# Fitting a nanobody to a histidine-containing phosphotransfer protein

Oily side chains favor burial, while acidic ones are costly to bury without a hydrogen-bonding partner. The site studied here, on a histidine-containing phosphotransfer protein from Triticinae, set both kinds side by side on a largely helical surface, so a nanobody had to accommodate both. All structures and changes in binding described here were computed, and none was checked by measurement.

Target sequence: MLQDEGNPDFVANVVMLFCEEGERIIGELAKELDQPCVDYGKVDTFVDQLWGSSLYVGAQRVKNTCIQFHECCQEKSKVGCLKTLDYLRNDFYDLCSMFIP

Starting nanobody: QVQLVETGGGLVQPGGSLKLSCAASGSISSINPMGWYRQAPGKQRELVATMFSSGATVSEDSVKGRFTISRDNAKNTVYLQMNSLKPEDTAVYYCNAAGGSRFGSEYWGQGTQVTVSS

Numbering runs sequentially along each chain, without an antibody numbering scheme. At the start, the nanobody's CDR2 loop covered the target's F10, L17 and F18 and hydrogen-bonded to its E21. CDR1 lay against the target's G52 and Y56, and CDR3 reached its D48 and W51. Each design added mutations to the template, meaning the best nanobody up to that point, and was compared with it.

## Design 1: F52Y/S53N/G100N

This design ranked far lower than the template. In CDR2, F52 had rested on the target's L17, F18, E21 and S53, while the nanobody's own S53 hydrogen-bonded to E21. The backbone of G100, in CDR3, had bonded to the target's D48. No reliable binding geometry emerged, so the new contacts were unknown and no single mutation could be blamed.

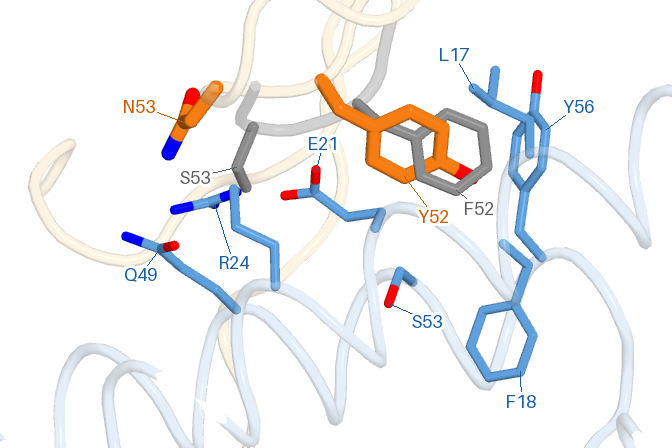
F52Y and S53N near the target's L17, F18 and E21, with old side chains gray, new ones orange and target residues blue. Throughout, dashed lines are the polar contacts of just the one model drawn; only those that persist from model to model count as bonds in the text.

## Design 2: S54I/V58A/E106P

The predicted effect was negative. In CDR2, I54 leaned on the target's R24 but lost the hydrogen bonds that S54 had made to its E21. V58 had covered the target's F10, N13, V14 and L17, whereas the shorter alanine reached only F10. CDR3 position 106 grazed the target's L55 both before and after. A new salt bridge from the nanobody's R102 to the target's D44 apparently did not make up the difference.

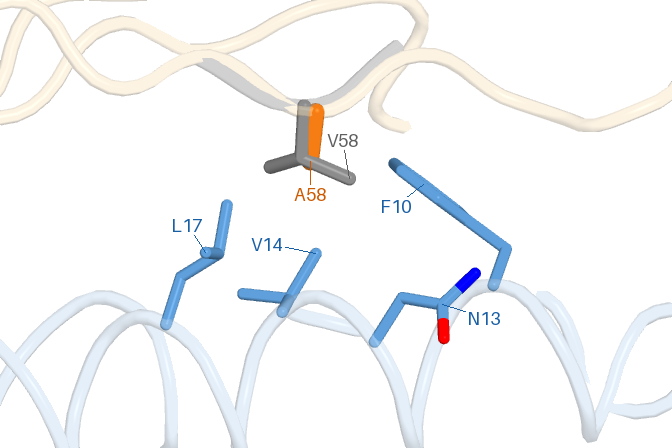
V58A beside the target's F10, N13, V14 and L17.

## Design 3: N32S/V58M/F103A

These mutations were expected to hurt badly, and the nanobody could not be placed with confidence. N32, in CDR1, had hydrogen-bonded to the target's D48. F103, in CDR3, had nestled among the target's V47, D48, W51, C66, I67 and H70, a surface that alanine's methyl group could hardly cover. That was a plausible cause, though the shorter S32 and longer M58 might also have contributed.

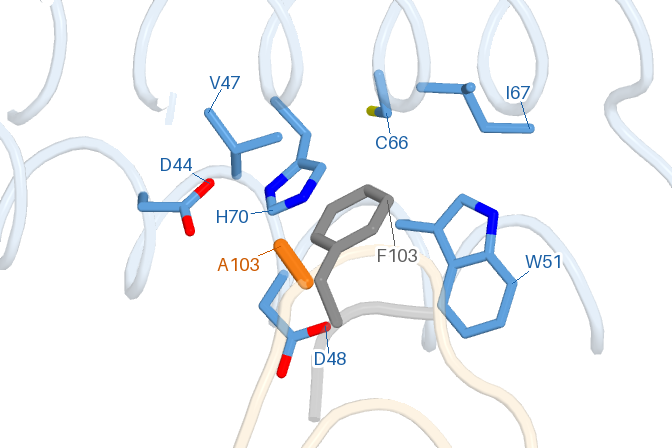
F103A among target residues including V47, W51, C66, I67 and H70.

## Design 4: V58M/G100R/G104Y

Binding was predicted to diminish sharply. Besides lengthening the side chain over the target's F10 and L17, this design replaced both CDR3 glycines whose backbones bonded to its D48. Glycine permits close approaches and bends that other residues resist, so arginine and tyrosine may have distorted the loop. The modelled complex was too uncertain to show this.

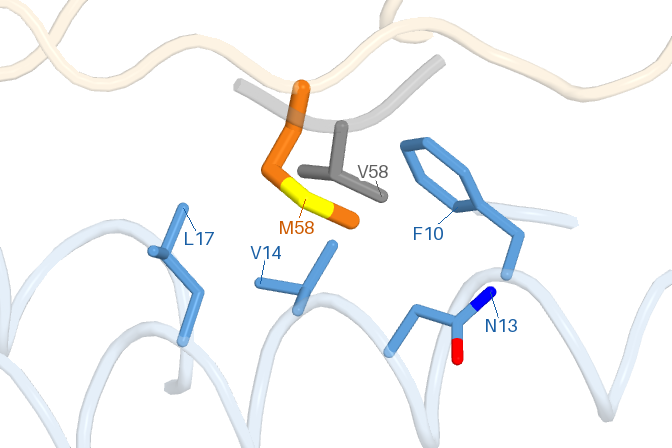
V58M next to the target's F10, N13, V14 and L17.

## Design 5: A98I/F103M/G104D

This CDR3 variant ranked much lower and had no dependable position on the target. A98 had sat against the target's G52, perhaps with little room for a branched side chain. Methionine gave up the flat ring that F103 had placed by the target's W51, and aspartate put a negative charge where G104 had bonded to its acidic D48.

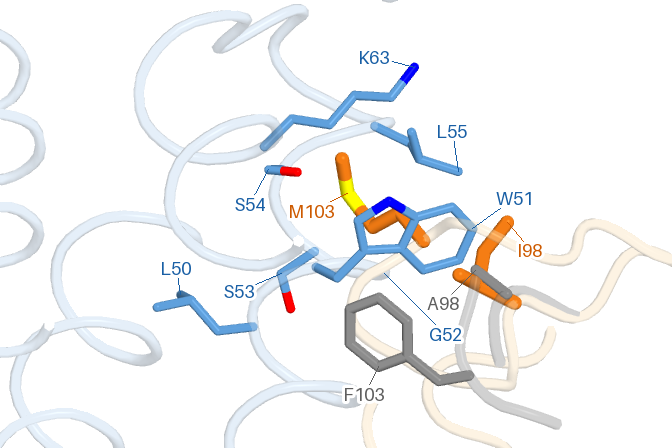
F103M and A98I, laid onto the template's pose, with target residues including W51, G52 and L55.

## Design 6: S54G/N96T/G99D

The predicted effect was strongly negative, with the binding mode left unresolved. S54G removed a hydroxyl suited to the target's E21. In CDR3, N96 had only brushed the target's Y56, and G99 its D48 and W51. An aspartate at 99 might have been repelled by that D48.

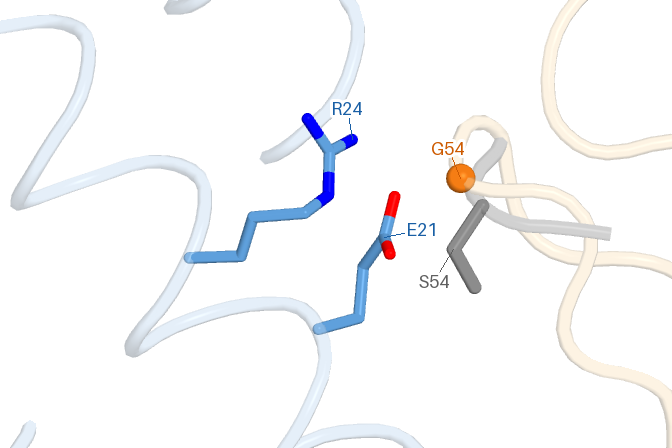
S54G beside the target's E21 and R24.

## Design 7: I31S/F52W/S54H

This combination was predicted to boost binding and became the template. In CDR1, S31 settled against the target's Q49, which isoleucine had hardly reached, and N32 gained a hydrogen bond to the backbone of the target's D48. The larger ring of W52 kept phenylalanine's contacts and extended to the target's Y56.

H54 merely skimmed the target's R24. The serine's bonds to the target's E21 disappeared, as did the backbone bond from the nanobody's S53. Better packing may have outweighed those losses, but no mutation was tested alone.

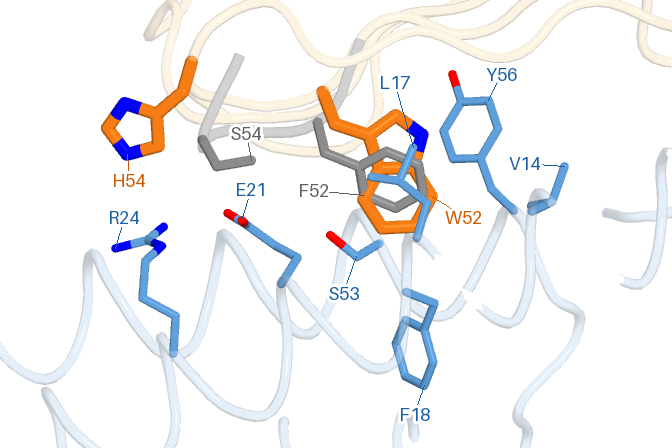
F52W and S54H with target residues including L17, F18, E21, R24 and Y56.

## Design 8: W52L/V58A/A98L

Against the new template, this design ranked lower. L52 held on to the target's L17, F18 and E21 but lost its S53 and Y56, and A58 again reached only its F10. L98 added the target's W51 and L55 to alanine's contacts with G52 and Y56.

The nanobody's S53 regained its backbone bond, but T50 came away from the target's Y56, and N32 lost its Q49 contact and its bond to the D48 backbone. Extra bulk at 98 may have nudged these neighbors out of place.

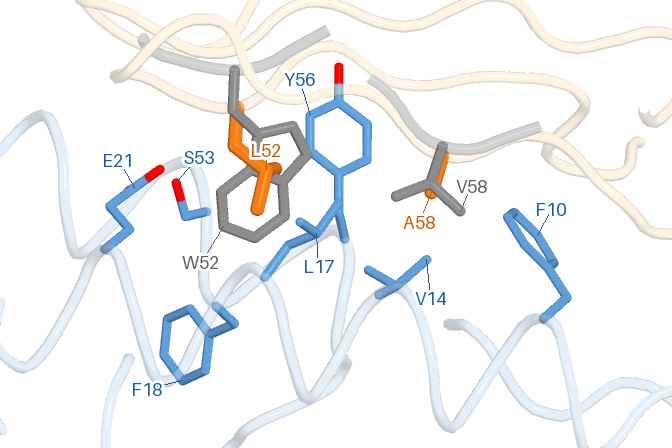
W52L and V58A with target residues including F10, L17, F18 and Y56.

## Design 9: S31T/P33H/E106A

These changes were expected to hurt considerably, and no trustworthy complex was obtained. P33, in CDR1, had fitted against the target's G52, S53 and Y56, where histidine would be bulkier and would no longer stiffen the loop. The design also enlarged S31 beside the target's Q49 and shortened E106, which lay on its L55 in this template.

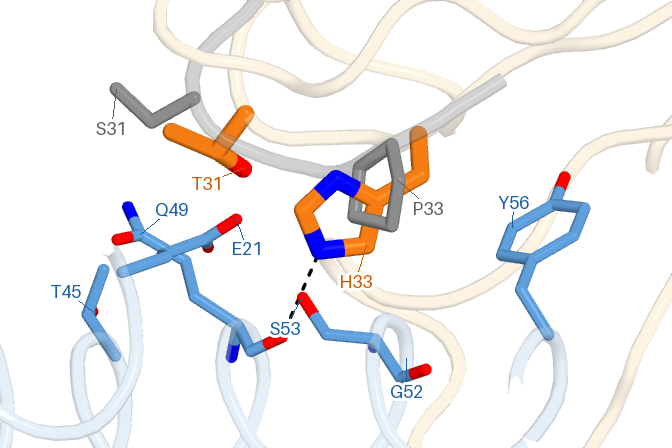
P33H and S31T near the target's Q49, G52, S53 and Y56.

## Design 10: G99Y/G100N/E106T

A steep drop in binding was predicted. G99 and G100 had run past the target's D48, with G100 bonding to it, and side chains here may have crowded that approach. E106T also altered the residue touching the target's L55. The nanobody's placement was too doubtful to reveal new contacts.

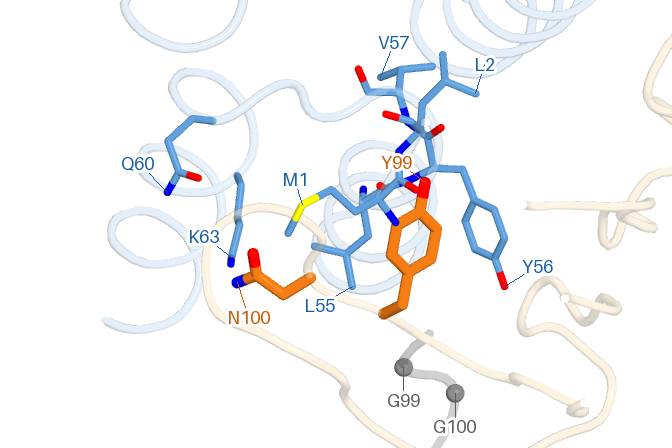
G99Y and G100N, laid onto the template's pose, with target residues including L55, Y56 and K63.

## Design 11: S31D/G35L/S59N

The design ranked far below the template, without a credible binding arrangement. G35, in CDR1, had offered a backbone hydrogen bond to the target's Y56, which a leucine might obstruct. S31D brought a charge to the target's Q49, next to its acidic D48. S59, in CDR2, had only lightly touched the target's F10.

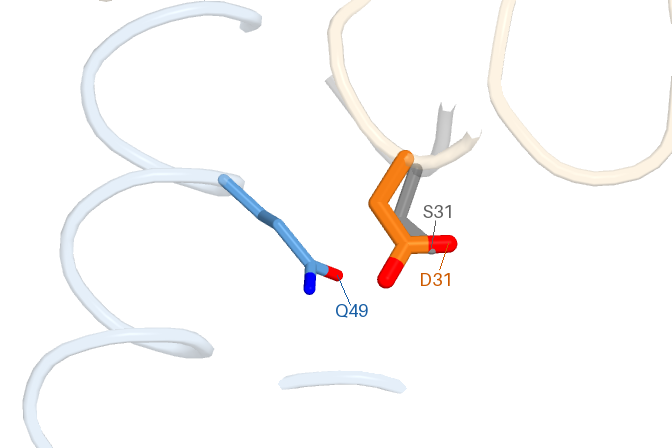
S31D, laid onto the template's pose, beside the target's Q49.

## Design 12: S31N/P33D/G100L

The predicted effect was heavily negative, and the interface could not be defined. Aspartate risked burying a charge where P33 had met the target's G52 and Y56. Leucine added bulk at G100's bond to the target's D48, and asparagine enlarged the contact residue at its Q49.

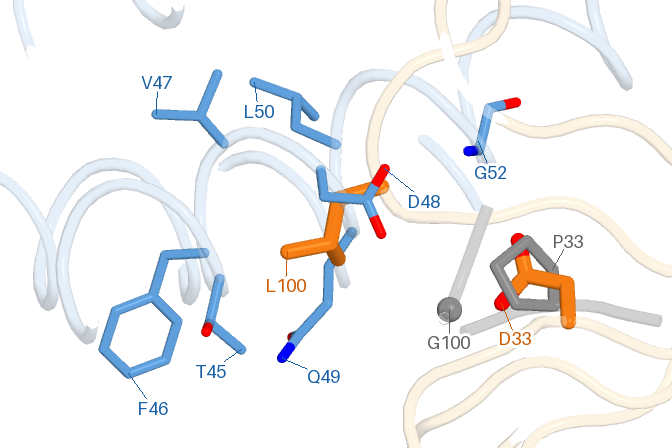
P33D and G100L, laid onto the template's pose, near the target's D48, Q49, G52 and S53.

## Design 13: S31P/T50N/S105Q

These mutations were predicted to diminish binding greatly. P31 lost the contact with the target's Q49 and found no lasting replacement. CDR2 position 50 still lay on the target's Y56, and CDR3 position 105 still grazed its W51.

Elsewhere, N32 lost its bond to the target's D48 backbone, G35 its bond to the target's Y56, and V58 its contact with the target's N13. Proline may have reshaped CDR1, though the more polar N50 could also have disturbed the fit around Y56.

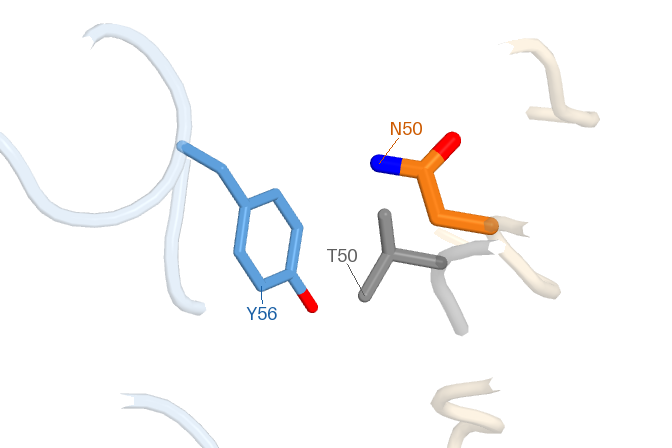
T50N against the target's Y56.

## Design 14: G99K/G100K/G104F

Replacing these CDR3 glycines was expected to hurt severely. Lysines might seem good partners for the target's D48, yet no convincing complex formed in the prediction. G100 and G104 had engaged that aspartate through their backbones, suggesting that loop shape mattered more here than opposite charge.

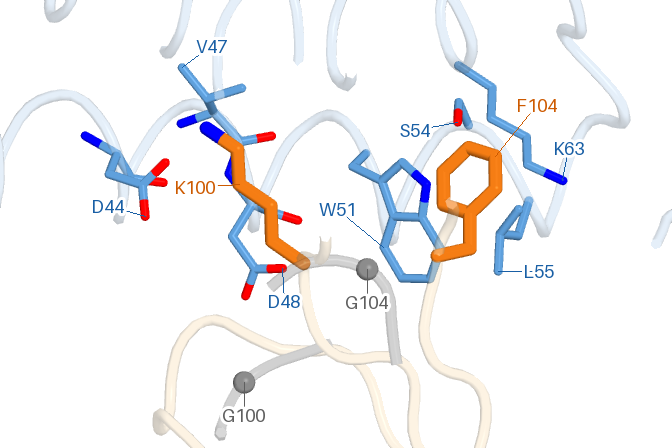
G104F and G100K, laid onto the template's pose, near the target's D44, D48 and W51.

## Design 15: T50V/S53R/S105Y

The predicted effect was roughly neutral, and the template was kept. The nanobody's R53 traded serine's hydrogen bond for a salt bridge with the target's E21, but also approached its positively charged R24, so attraction and repulsion may have cancelled. V50, shaped much like threonine, stayed on the target's Y56, and Y105 made little more than a glancing contact with its W51. W52 exchanged packing against the target's S53 for a hydrogen bond.

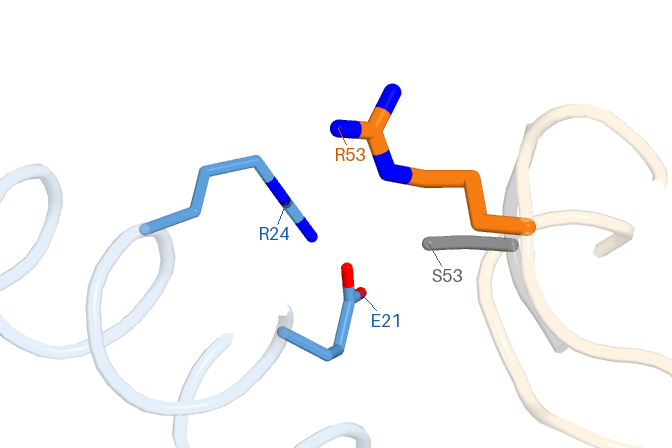
S53R with the target's E21 and R24.

## Design 16: W52L/A56G/V58A

This design ranked higher and became the template. All its mutations made CDR2 side chains smaller. L52 touched the target's L17, F18, S53 and Y56 but no longer its E21. G56 largely withdrew from the target's L17, and A58 kept only its F10. The nanobody's S53 recovered its backbone bond to the target's E21, and N96 closed in on the target's Y56. In exchange, S31 lost the target's Q49, N32 its bond to the D48 backbone, and framework E60 a bond to the target's N7.

Design 8 had also carried W52L/V58A, with A98L in place of A56G. The different outcome could therefore reflect gaining G56, keeping A98, or both. The slimmer CDR2 may have let the nanobody seat more favorably.

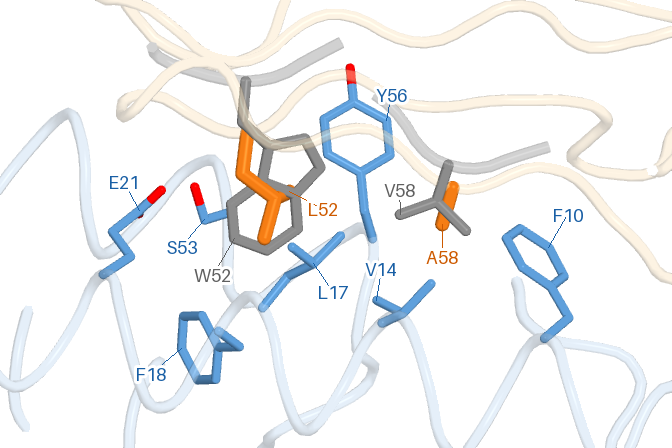
W52L and V58A with target residues including F10, L17, F18, E21 and Y56.

## The resulting nanobody

Design 16 was the best overall. It carried I31S/F52L/S54H/A56G/V58A relative to the start, ranked far above it, and had a confidently modelled interface.

Final nanobody: QVQLVETGGGLVQPGGSLKLSCAASGSISSSNPMGWYRQAPGKQRELVATMLSHGGTASEDSVKGRFTISRDNAKNTVYLQMNSLKPEDTAVYYCNAAGGSRFGSEYWGQGTQVTVSS

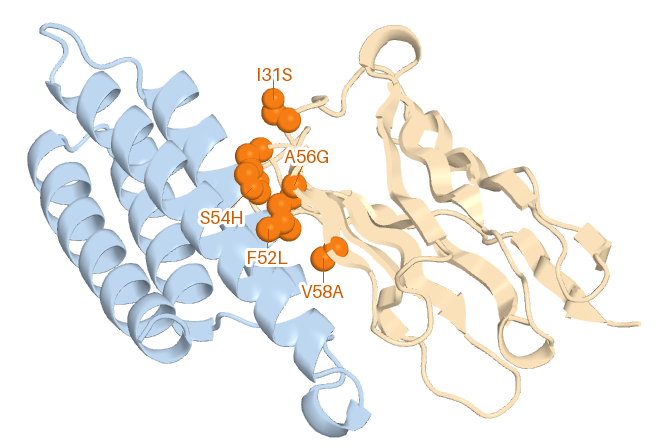
The final complex, with the target pale blue, the nanobody pale orange and side chains that differ from the start as orange spheres.

## What this target wants from a binder

The predictions favored a hydrophobic residue at nanobody position 52, over the target's L17 and F18, with leucine serving well alongside small residues at 56 and 58. The target's E21 was met by hydrogen-bonding side chains, S53 and H54 in the final design. Arginine at 53 brought no evident gain, possibly because of the target's nearby R24.

The target's Y56 was enclosed by the nanobody's P33, Y37, L47, T50, L52, N96 and A98, with hydrogen bonds from N96 and the G35 backbone. Framework residues L47, E60 and D61 covered the region around the target's N7 and F10. In CDR3, the predictions favored keeping aromatic F103 against the target's W51 and I67, and glycines at 100 and 104 for backbone bonds to its D48.

Every design that replaced the nanobody's P33, G35, A98, G99, G100, F103 or G104 ranked lower, although always with other mutations present. The cautious reading was to avoid added bulk or charge at these close approaches, preserve the F103 ring, and explore CDR2 mutations in combination.